# Polar Rim, Greasy Pocket: A Minibinder against Peptide Deformylase

The target is a peptide deformylase from an unclassified deltaproteobacterium, an enzyme that removes the formyl group from the start of newly made bacterial proteins. The binder is a 64-residue minibinder. Every structure and binding effect described here is a computed prediction; nothing has been measured.

Target sequence: MALLEILKYPHPLLKKKCEKVERIDEEVRRLIQDMRETIYHASGIGLAACQVGIPRRIIVVDVTPIDPEKDFFALVNPEVISEEGEMEHEEGCLSVPDCSEKVKRKEKILVRGLSPEGNMIEVSGEGILAIALQHEIDHINGMLILDRISRLKREIYRNKLKKERRKEEKS

Starting binder sequence: QPPRERRILYMINGHELLLVDAQGNRTIVELDPEEVSEAEARRIFEEILDALEAQGFEVRELKL

A model of the two together, with the target as the first chain:
């Protein structure tokens, strides 16, 4: 098991539409276990493979810090089957440091995908689970929370990042 | 390095602060939206988080 480096905005892989996984093999299962270790170490509740440099349609979700009756799970080739309602929730992202903004999401969502064992499964989510699923599916479609906030807030974040880069270059 | 039992995970949403200690115990701090704005709530929550760090806890945000 290995801790993976989490890519940070504006890394171009974060904007790439990820490739479908054709076959679930030991490499895919090993990646999922490494992603599980990585989100636990980083205090994350979700992660997409592209955030660790692998542009494949693989996500993991672990909302157990917030809801201990849930479980860690992974989905390969996840697809949204149905959705309803609207809500807002403040979201941060491991790949977008120092950004925490309200994002509009569907309140309830049903997602279908493959388990690491290759079984077709469906995950029904509401609350934080629905938010986490939508956030991670955005990643595999090349979408960040920056793409879901106002242009003004996005510009403020980009200017803050530019200023921080100038400080690091002068160090 | 501090052991994991001194880590506190948090999530802020509007007028709520969720805290989760290393044992999994959950505390919700909820402020009345009729008494404080969201900006005021965030300042209060940040003061709480700063106080926890001053007591030696490692405070980390839960992220998606």
């Amino acid at each position: 098991m290995a801790l993976l480096e989490i890519l940070k905005y504006p890394h171009p892989l974060l904007k790439k539409k990820c490739e479908k996984v054709e076959r679930i093999d030991e490499e895919v299962r090993r990646l999922i276990q490494d992603m599980r270790e990585t989100i636990y170490h980083a205090s994350g509740i979700g992660l997409a493979a592209c955030q660790v440099g692998i542009p494949r349609r693989i996500i993991v979700v672990d909302v157990t810090p917030i809801d201990p009756e849930k479980d860690f799970f992974a989905l390969v080739n996840p697809e949204v089957i149905s959705e309803e309602g609207e809500m807002e929730h403040e979201e941060g992202c491991l790949s977008v440091p120092d950004c925490s903004e309200k994002v509009k999401r569907k309140e309830k969502i049903l997602v279908r995908g493959l388990s690491p064992e290759g079984n077709m499964i469906e995950v029904s989510g509401e609350g934080i689970l629905a938010i986490a699923l939508q956030h991670e599916i955005d990643h595999i479609n090349g979408m960040l929370i920056l793409d879901r906030i106002s242009r003004l807030k996005r510009e403020i974040y980009r200017n803050k990042l530019k200023k921080e880069r100038r400080k690091e270059e002068k160090s | 390095q501090p052991p994991r039992e001194r880590r506190i995970l948090y999530m802020i949403n509007g007028h709520e602060l969720l805290l989760v200690d290393a044992q999994g115990n959950r505390t919700i701090v909820e402020l009345d939206p009729e008494e404080v704005s969201e900006a005021e709530a965030r300042r209060i929550f940040e003061e709480i988080l700063d106080a926890l760090e001053a007591q030696g806890f490692e405070v980390r945000e839960l992220k998606l």

The site poses a mixed chemical problem. Target residues I45, I128, I131 and A132 offer a greasy surface, with H135 beside them. Around it lie polar and charged groups: S43, H89, E90, E91, S100 and K102, plus exposed backbone. A loop through P65, I66 and P68 adds another nonpolar patch. A binder must bury hydrophobic side chains without leaving polar partners unsatisfied.

In the starting model, the binder's L64 sits in the greasy pocket, L62 packs against P65 and I66, and E38 and R42 form salt bridges with K102 and E90. This design is the first baseline. Each candidate below changes the current baseline, which moves only when a candidate improves on it.

## L9E

Binder residue 9 lies on strand 1, where the leucine makes only slight contact with target residues S43 and P65. The edit replaces it with glutamate, and this candidate is expected to enhance affinity. E9 now H-bonds to S43 and packs against it. Elsewhere, R7 gains an H-bond to the backbone of H41, E61 gains one to S100, and L62 reaches I45. A likely reason is that a polar side chain suits the serine better than leucine does. L9E is carried forward.

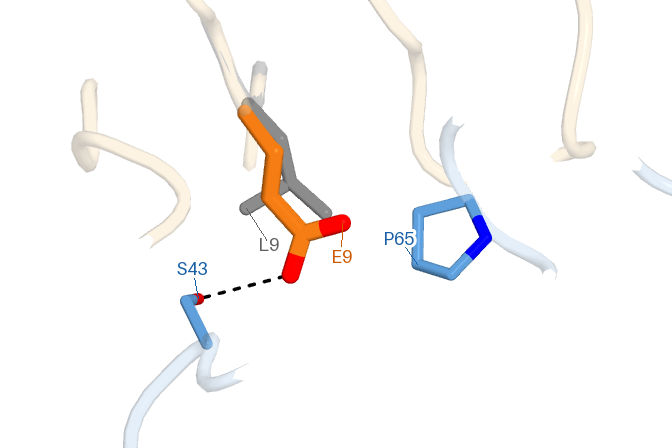
Close-up of L9E, with the old side chain in gray, the new one in orange and target residues S43 and P65 in blue. Dashes in these pictures mark polar contacts in a single prediction; the text counts only contacts that most of the models share.

## E61Q and L64F

Two edits arrive together. On strand 4, E61 H-bonds to S100; in the loop near the binder's end, L64 packs on I45, E91, I131, A132 and H135, while its backbone H-bonds with G92 and H135. The pair is expected to enhance affinity, and both edits join the baseline. Q61 keeps the H-bond to S100. F64 keeps its predecessor's contacts and adds I128, which M11 no longer touches. The larger aromatic side chain probably fills the pocket more fully, though the pair alone cannot divide the credit.

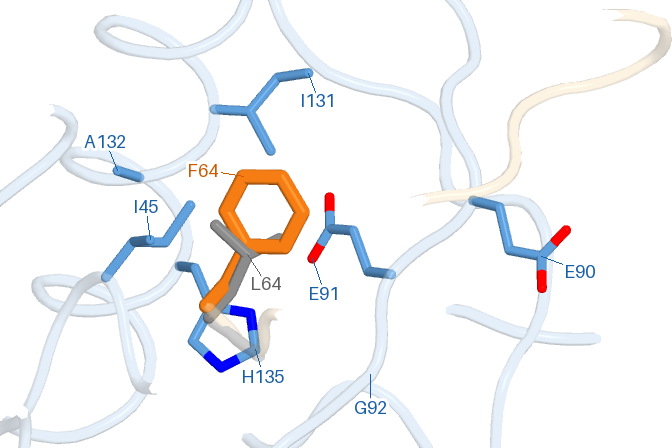
Close-up of L64F, with target residues I45, E90, E91, G92, I131, A132 and H135.

## L17A

L17, on strand 2, has no steady contact with the target. Shortening it to alanine is expected to leave affinity about the same, so the baseline stands. A17 also touches nothing on the target, although R60 now packs on S43. With no direct contact to lose, a small effect is unsurprising.

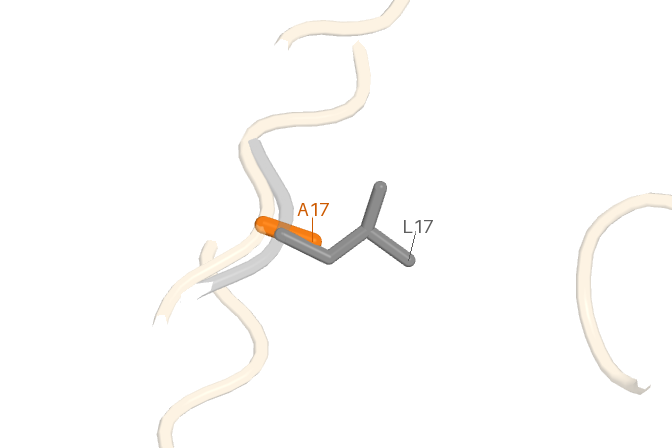
Close-up of L17A, where no target residue is close enough to be drawn.

## R4M and I28P

R4, in the loop before strand 1, H-bonds to the backbone of target residue Y40 and packs on its side chain. I28, on strand 3, has no steady target contact. Changing them to methionine and proline is expected to enhance affinity, and both edits are kept. M4 still packs on Y40 but gives up the H-bond; P28 remains out of contact, and R60 packs on S43. These contacts do not clearly explain the gain, nor do they show which edit matters.

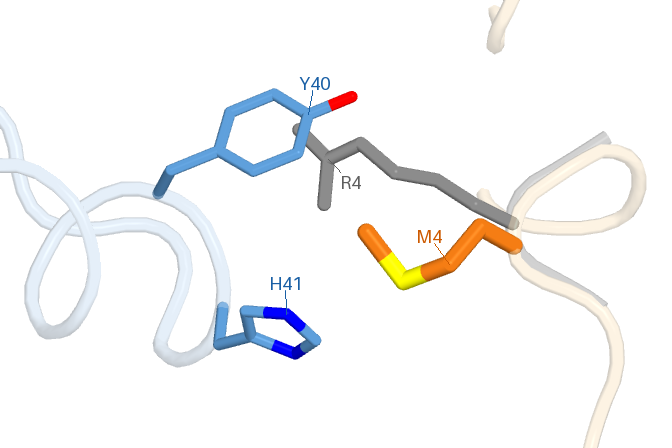
Close-up of R4M, with target residues Y40 and H41.

## N13L and V20L

N13, on strand 1, packs on H89 and H-bonds to the backbone of E90. V20, on strand 2, only grazes P65. With both changed to leucine, the candidate is expected to reduce affinity, and the baseline is unchanged. L13 turns to I128, while L20 packs on P65. M4 loses Y40, and R7 loses its H-bond to S43. One plausible cause is that leucine cannot replace asparagine's H-bond, but the effects of the two edits are not separated.

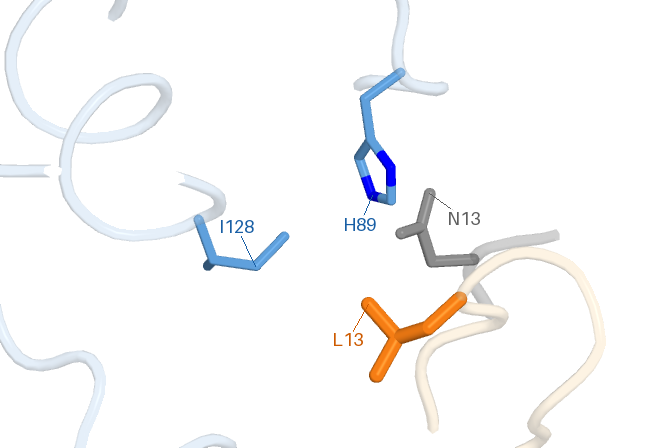
Close-up of N13L, the old binder laid onto the new pose, with target residues H89 and I128.

## F64H

In the baseline, F64 packs on I45, E91, I128, I131, A132 and H135, and its backbone H-bonds with G92 and H135. Histidine in its place is expected to reduce affinity greatly, so phenylalanine stays. H64 keeps most of the packing and the G92 H-bond, but loses I128 and the backbone H-bond to H135; M11 picks up I128 instead. Histidine is still aromatic, but its smaller, more polar ring is probably a poorer match for this greasy pocket.

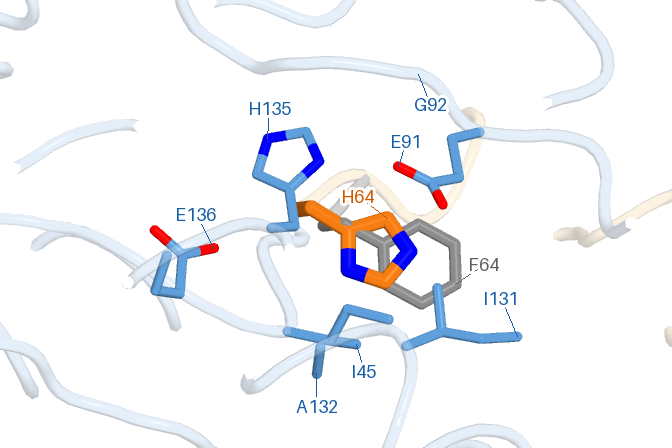
Close-up of F64H, with target residues I45, E91, G92, I131, A132, H135 and E136.

## I12E and F64A

I12, on strand 1, grazes H89 and E90, while F64 fills the pocket as before. Glutamate at 12 and alanine at 64 together are expected to reduce affinity greatly, and neither is adopted. The model offers no trustworthy placement, so new contacts cannot be read. Alanine removes most of the hydrophobic bulk at 64, and glutamate brings negative charge near E90; either could contribute.

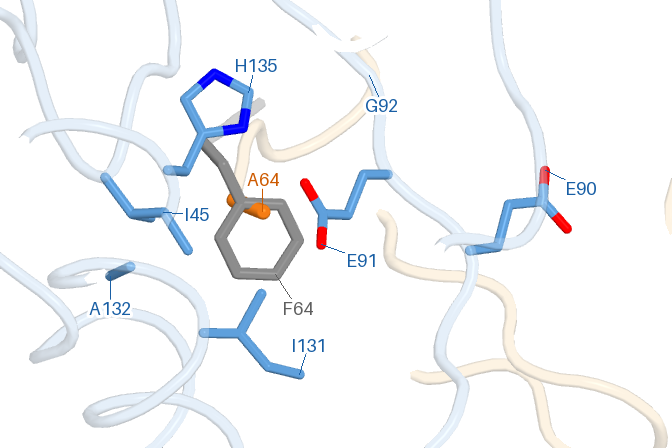
Close-up of F64A, the variant laid onto the earlier design's pose, with target residues I45, E90, E91, G92, I131, A132 and H135.

## E9Q

E9 H-bonds to S43 and packs on it. Glutamine has nearly the same shape without the charge. The swap is expected to leave affinity about the same, and glutamate remains in the baseline. Q9 preserves both contacts, though R60 no longer packs on S43. This suggests that polarity matters more here than negative charge.

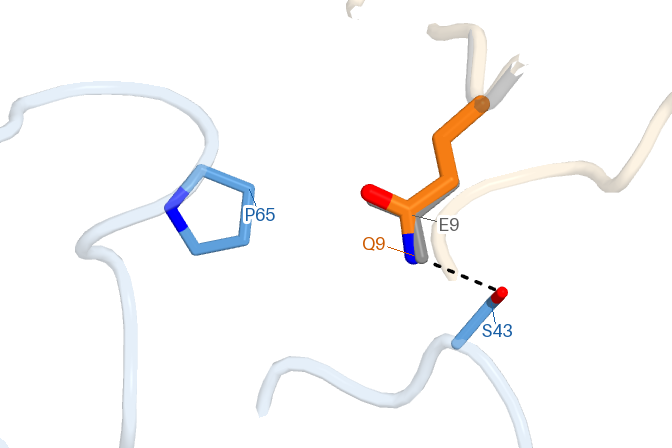
Close-up of E9Q, with target residues S43 and P65.

## L62A

L62, in the loop after strand 4, packs on S43, I45, P65 and I66. Cutting it back to alanine is expected to reduce affinity greatly, and the baseline keeps leucine. A62 touches only I66. E9 gains P65 and M11 gains I128, but R26 loses P68. The lost hydrophobic bulk is the likeliest reason.

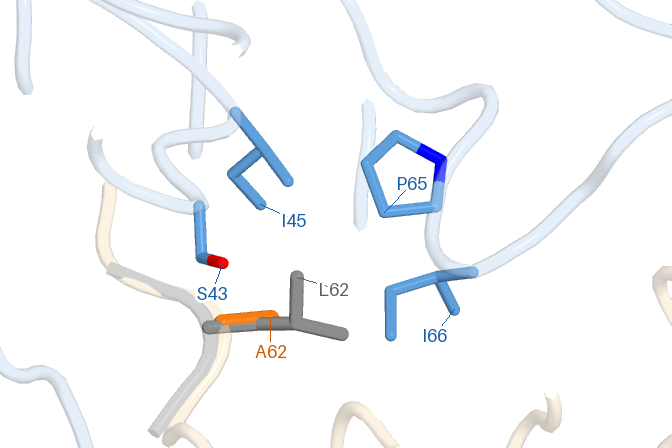
Close-up of L62A, with target residues S43, I45, P65 and I66.

## E9H and F64Y

This candidate changes E9, which H-bonds to and packs on S43, and F64, the pocket residue. Histidine and tyrosine together are expected to reduce affinity, so both originals stay. H9 keeps its contacts with S43. Y64 gains an H-bond to H89 and retains its backbone H-bonds, but loses I128. R7 loses its H-bonds to S43 and the backbone of H41, and L62 loses S43. Tyrosine's added hydroxyl may suit the pocket less well, but the fault could lie with either edit.

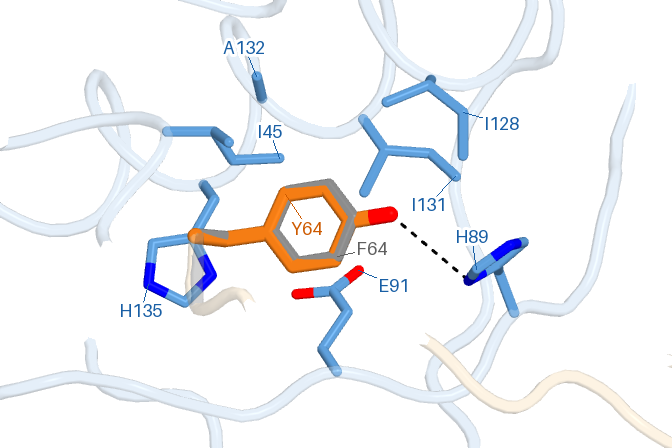
Close-up of F64Y, with target residues I45, H89, E91, I128, I131, A132 and H135.

## R7E and I12Y

R7, on strand 1, H-bonds to S43 and to the backbone of Y40 and H41; I12 grazes H89 and E90. Replacing them with glutamate and tyrosine is expected to reduce affinity, and the baseline holds. E7 makes only slight contact with S43, whereas Y12 packs on E90. Losing arginine's H-bonds is a reasonable explanation, though the tyrosine was not tested alone.

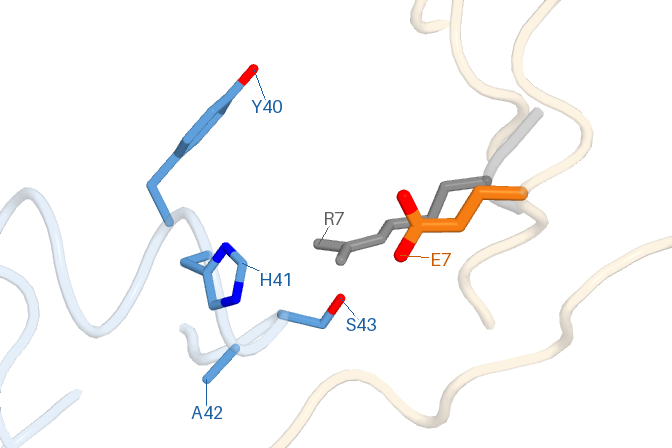
Close-up of R7E, with target residues Y40, H41, A42 and S43.

## L62I

L62 again packs on S43, I45, P65 and I66. Isoleucine, equally greasy but branched differently, is expected to leave affinity about the same; leucine is retained. I62 holds I45 and I66 but gives up S43 and P65. Similar hydrophobic bulk probably accounts for the tolerance.

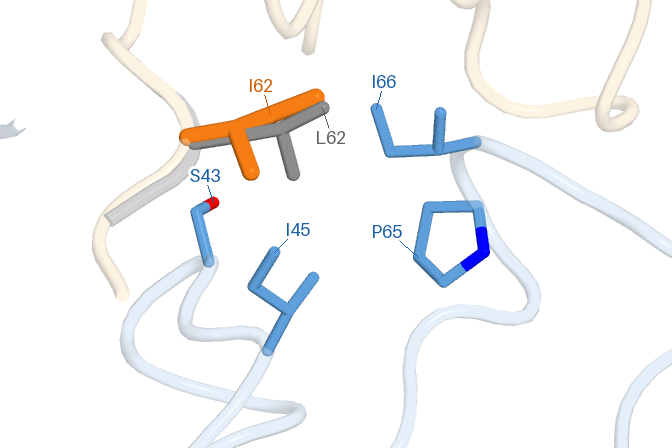
Close-up of L62I, with target residues S43, I45, P65 and I66.

## R60I

R60, on strand 4, H-bonds to the backbone of H41 and packs on S43. Isoleucine is expected to make little difference to affinity, so the baseline does not move. I60 still packs on S43 without the H-bond, which suggests that this H-bond contributes little overall.

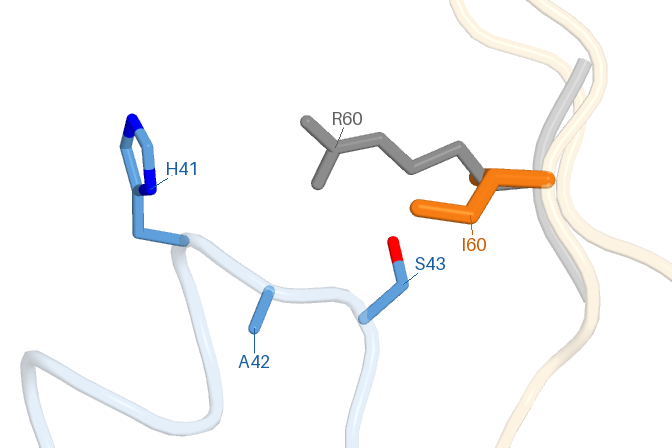
Close-up of R60I, with target residues H41, A42 and S43.

## F64E

F64 is tested once more, this time against glutamate, with the same pocket contacts at stake. The edit is expected to reduce affinity greatly and is not kept. No reliable placement emerges, so the new contacts remain unknown. A negative charge is likely to be unwelcome in a greasy pocket that also has E91 beside it.

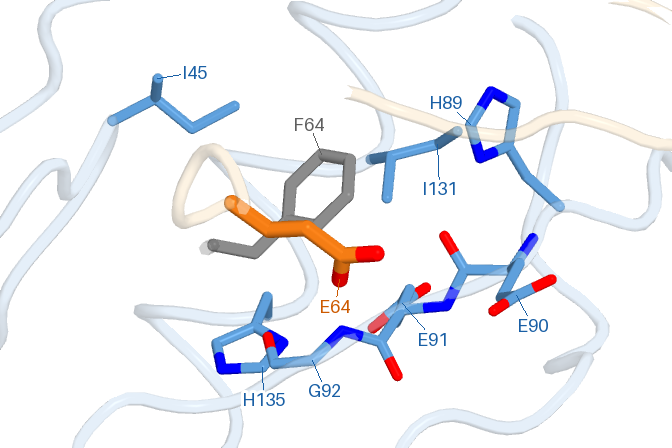
Close-up of F64E, the variant laid onto the earlier design's pose, with target residues I45, H89, E90, E91, G92, I131 and H135.

## K63R

K63 lies in the loop between L62 and F64. Its backbone H-bonds with the backbone of S43 and I45, and it packs on G92, C93 and L94. Arginine is expected to leave affinity about the same, and lysine stays. Every listed contact survives, as might be expected when one long, positively charged side chain replaces another.

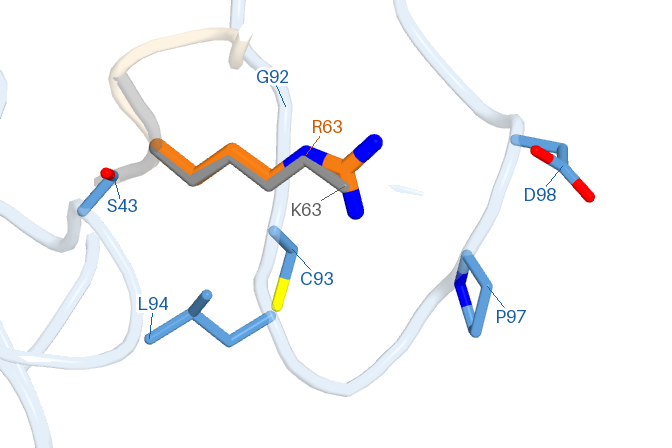
Close-up of K63R, with target residues S43, G92, C93, L94, P97 and D98.

## R26I and L62W

R26, on strand 3, H-bonds to the backbone of T64 and P65 and packs on P68. L62 packs on its usual four residues. Isoleucine and tryptophan together are expected to reduce affinity greatly, and both are dropped. I26 only grazes P65 and I66, while W62 touches the same four residues as leucine. The loss of arginine's H-bonds may matter, but tryptophan's bulk could also be to blame.

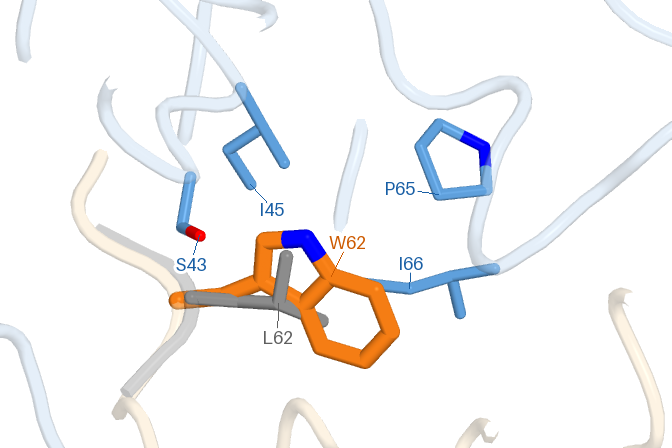
Close-up of L62W, with target residues S43, I45, P65 and I66.

## E9N

E9 meets S43 through an H-bond and packing. Asparagine, shorter and uncharged, is expected to have little effect on affinity, and the baseline keeps glutamate. N9 retains the H-bond but not the packing. The surviving H-bond may be enough at this position.

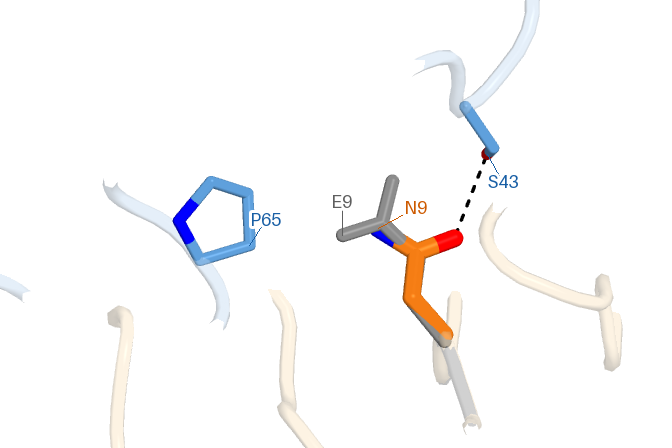
Close-up of E9N, with target residues S43 and P65.

## Q61Y

Q61, on strand 4, H-bonds to S100. Tyrosine is expected to reduce affinity greatly, so glutamine remains. Y61 H-bonds to the backbone of E90 instead, and R7 loses its H-bond to S43. The bulky ring is probably a poor substitute for glutamine's compact polar group.

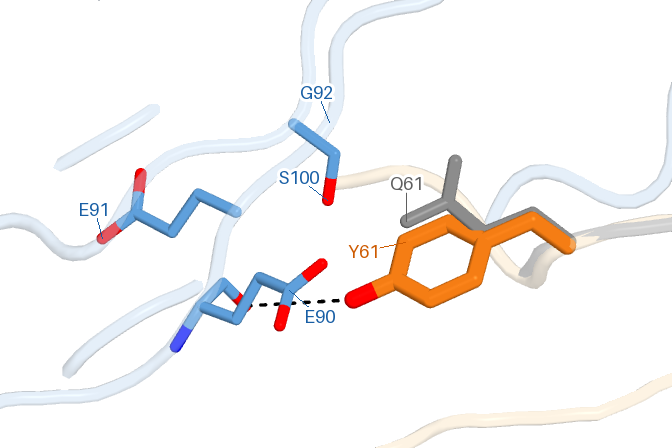
Close-up of Q61Y, with target residues E90, E91, G92 and S100.

## A51G

A51, on helix 1, has no steady target contact. Glycine is expected to leave affinity about the same, and alanine stays. G51 is equally remote from the target, so the interface offers no reason for a change.

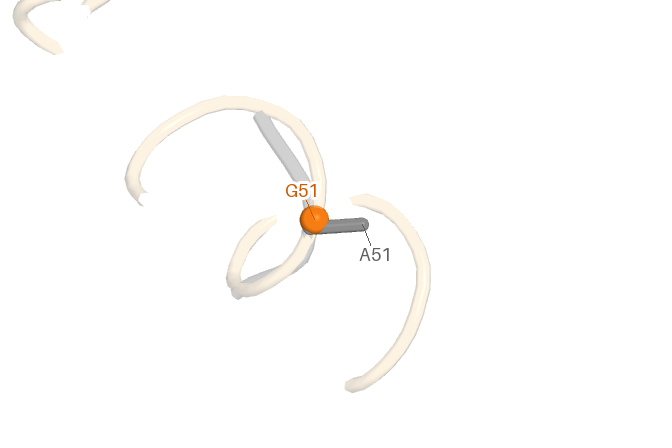
Close-up of A51G, where no target residue is close enough to be drawn.

## The resulting design

The best design is the baseline set by R4M and I28P, which also carries L9E, E61Q and L64F. It is expected to enhance affinity greatly over the starting binder.

Final binder sequence: QPPMERRIEYMINGHELLLVDAQGNRTPVELDPEEVSEAEARRIFEEILDALEAQGFEVRQLKF

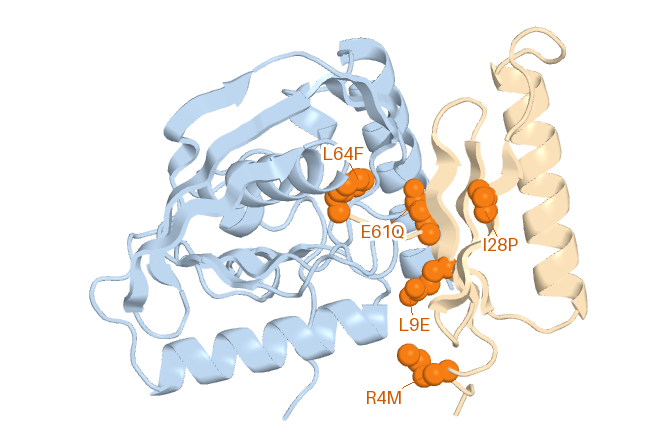
The whole final complex, with the target in pale blue, the binder in pale orange and the side chains that differ from the start as orange spheres.

## What this target wants from a binder

The predictions favor a large, nonpolar aromatic at binder position 64, facing I45, I128, I131, A132 and H135. Phenylalanine serves best among the residues tried. Histidine and glutamate each fail badly alone; alanine and tyrosine also do worse, but only alongside other edits. Position 62 wants medium-sized hydrophobic bulk: leucine and isoleucine are comparable, alanine is too small, and tryptophan is doubtful because it came with R26I.

Around the pocket, the predictions favor polar partners. Position 9 accepts glutamate, glutamine or asparagine next to S43. Position 61 suits glutamine facing S100, and tyrosine should be avoided. Arginine at 7 and 26 and asparagine at 13 look worth keeping for their H-bonds to target backbone, although each was changed only as part of a pair. Position 63 accepts either lysine or arginine.

Positions 17, 51 and 60 tolerate the single edits tried, so they offer some freedom. Methionine at 4 and proline at 28 work as a pair, but their separate worth is unresolved. The salt bridges from E38 and R42 were never tested, so their importance remains open.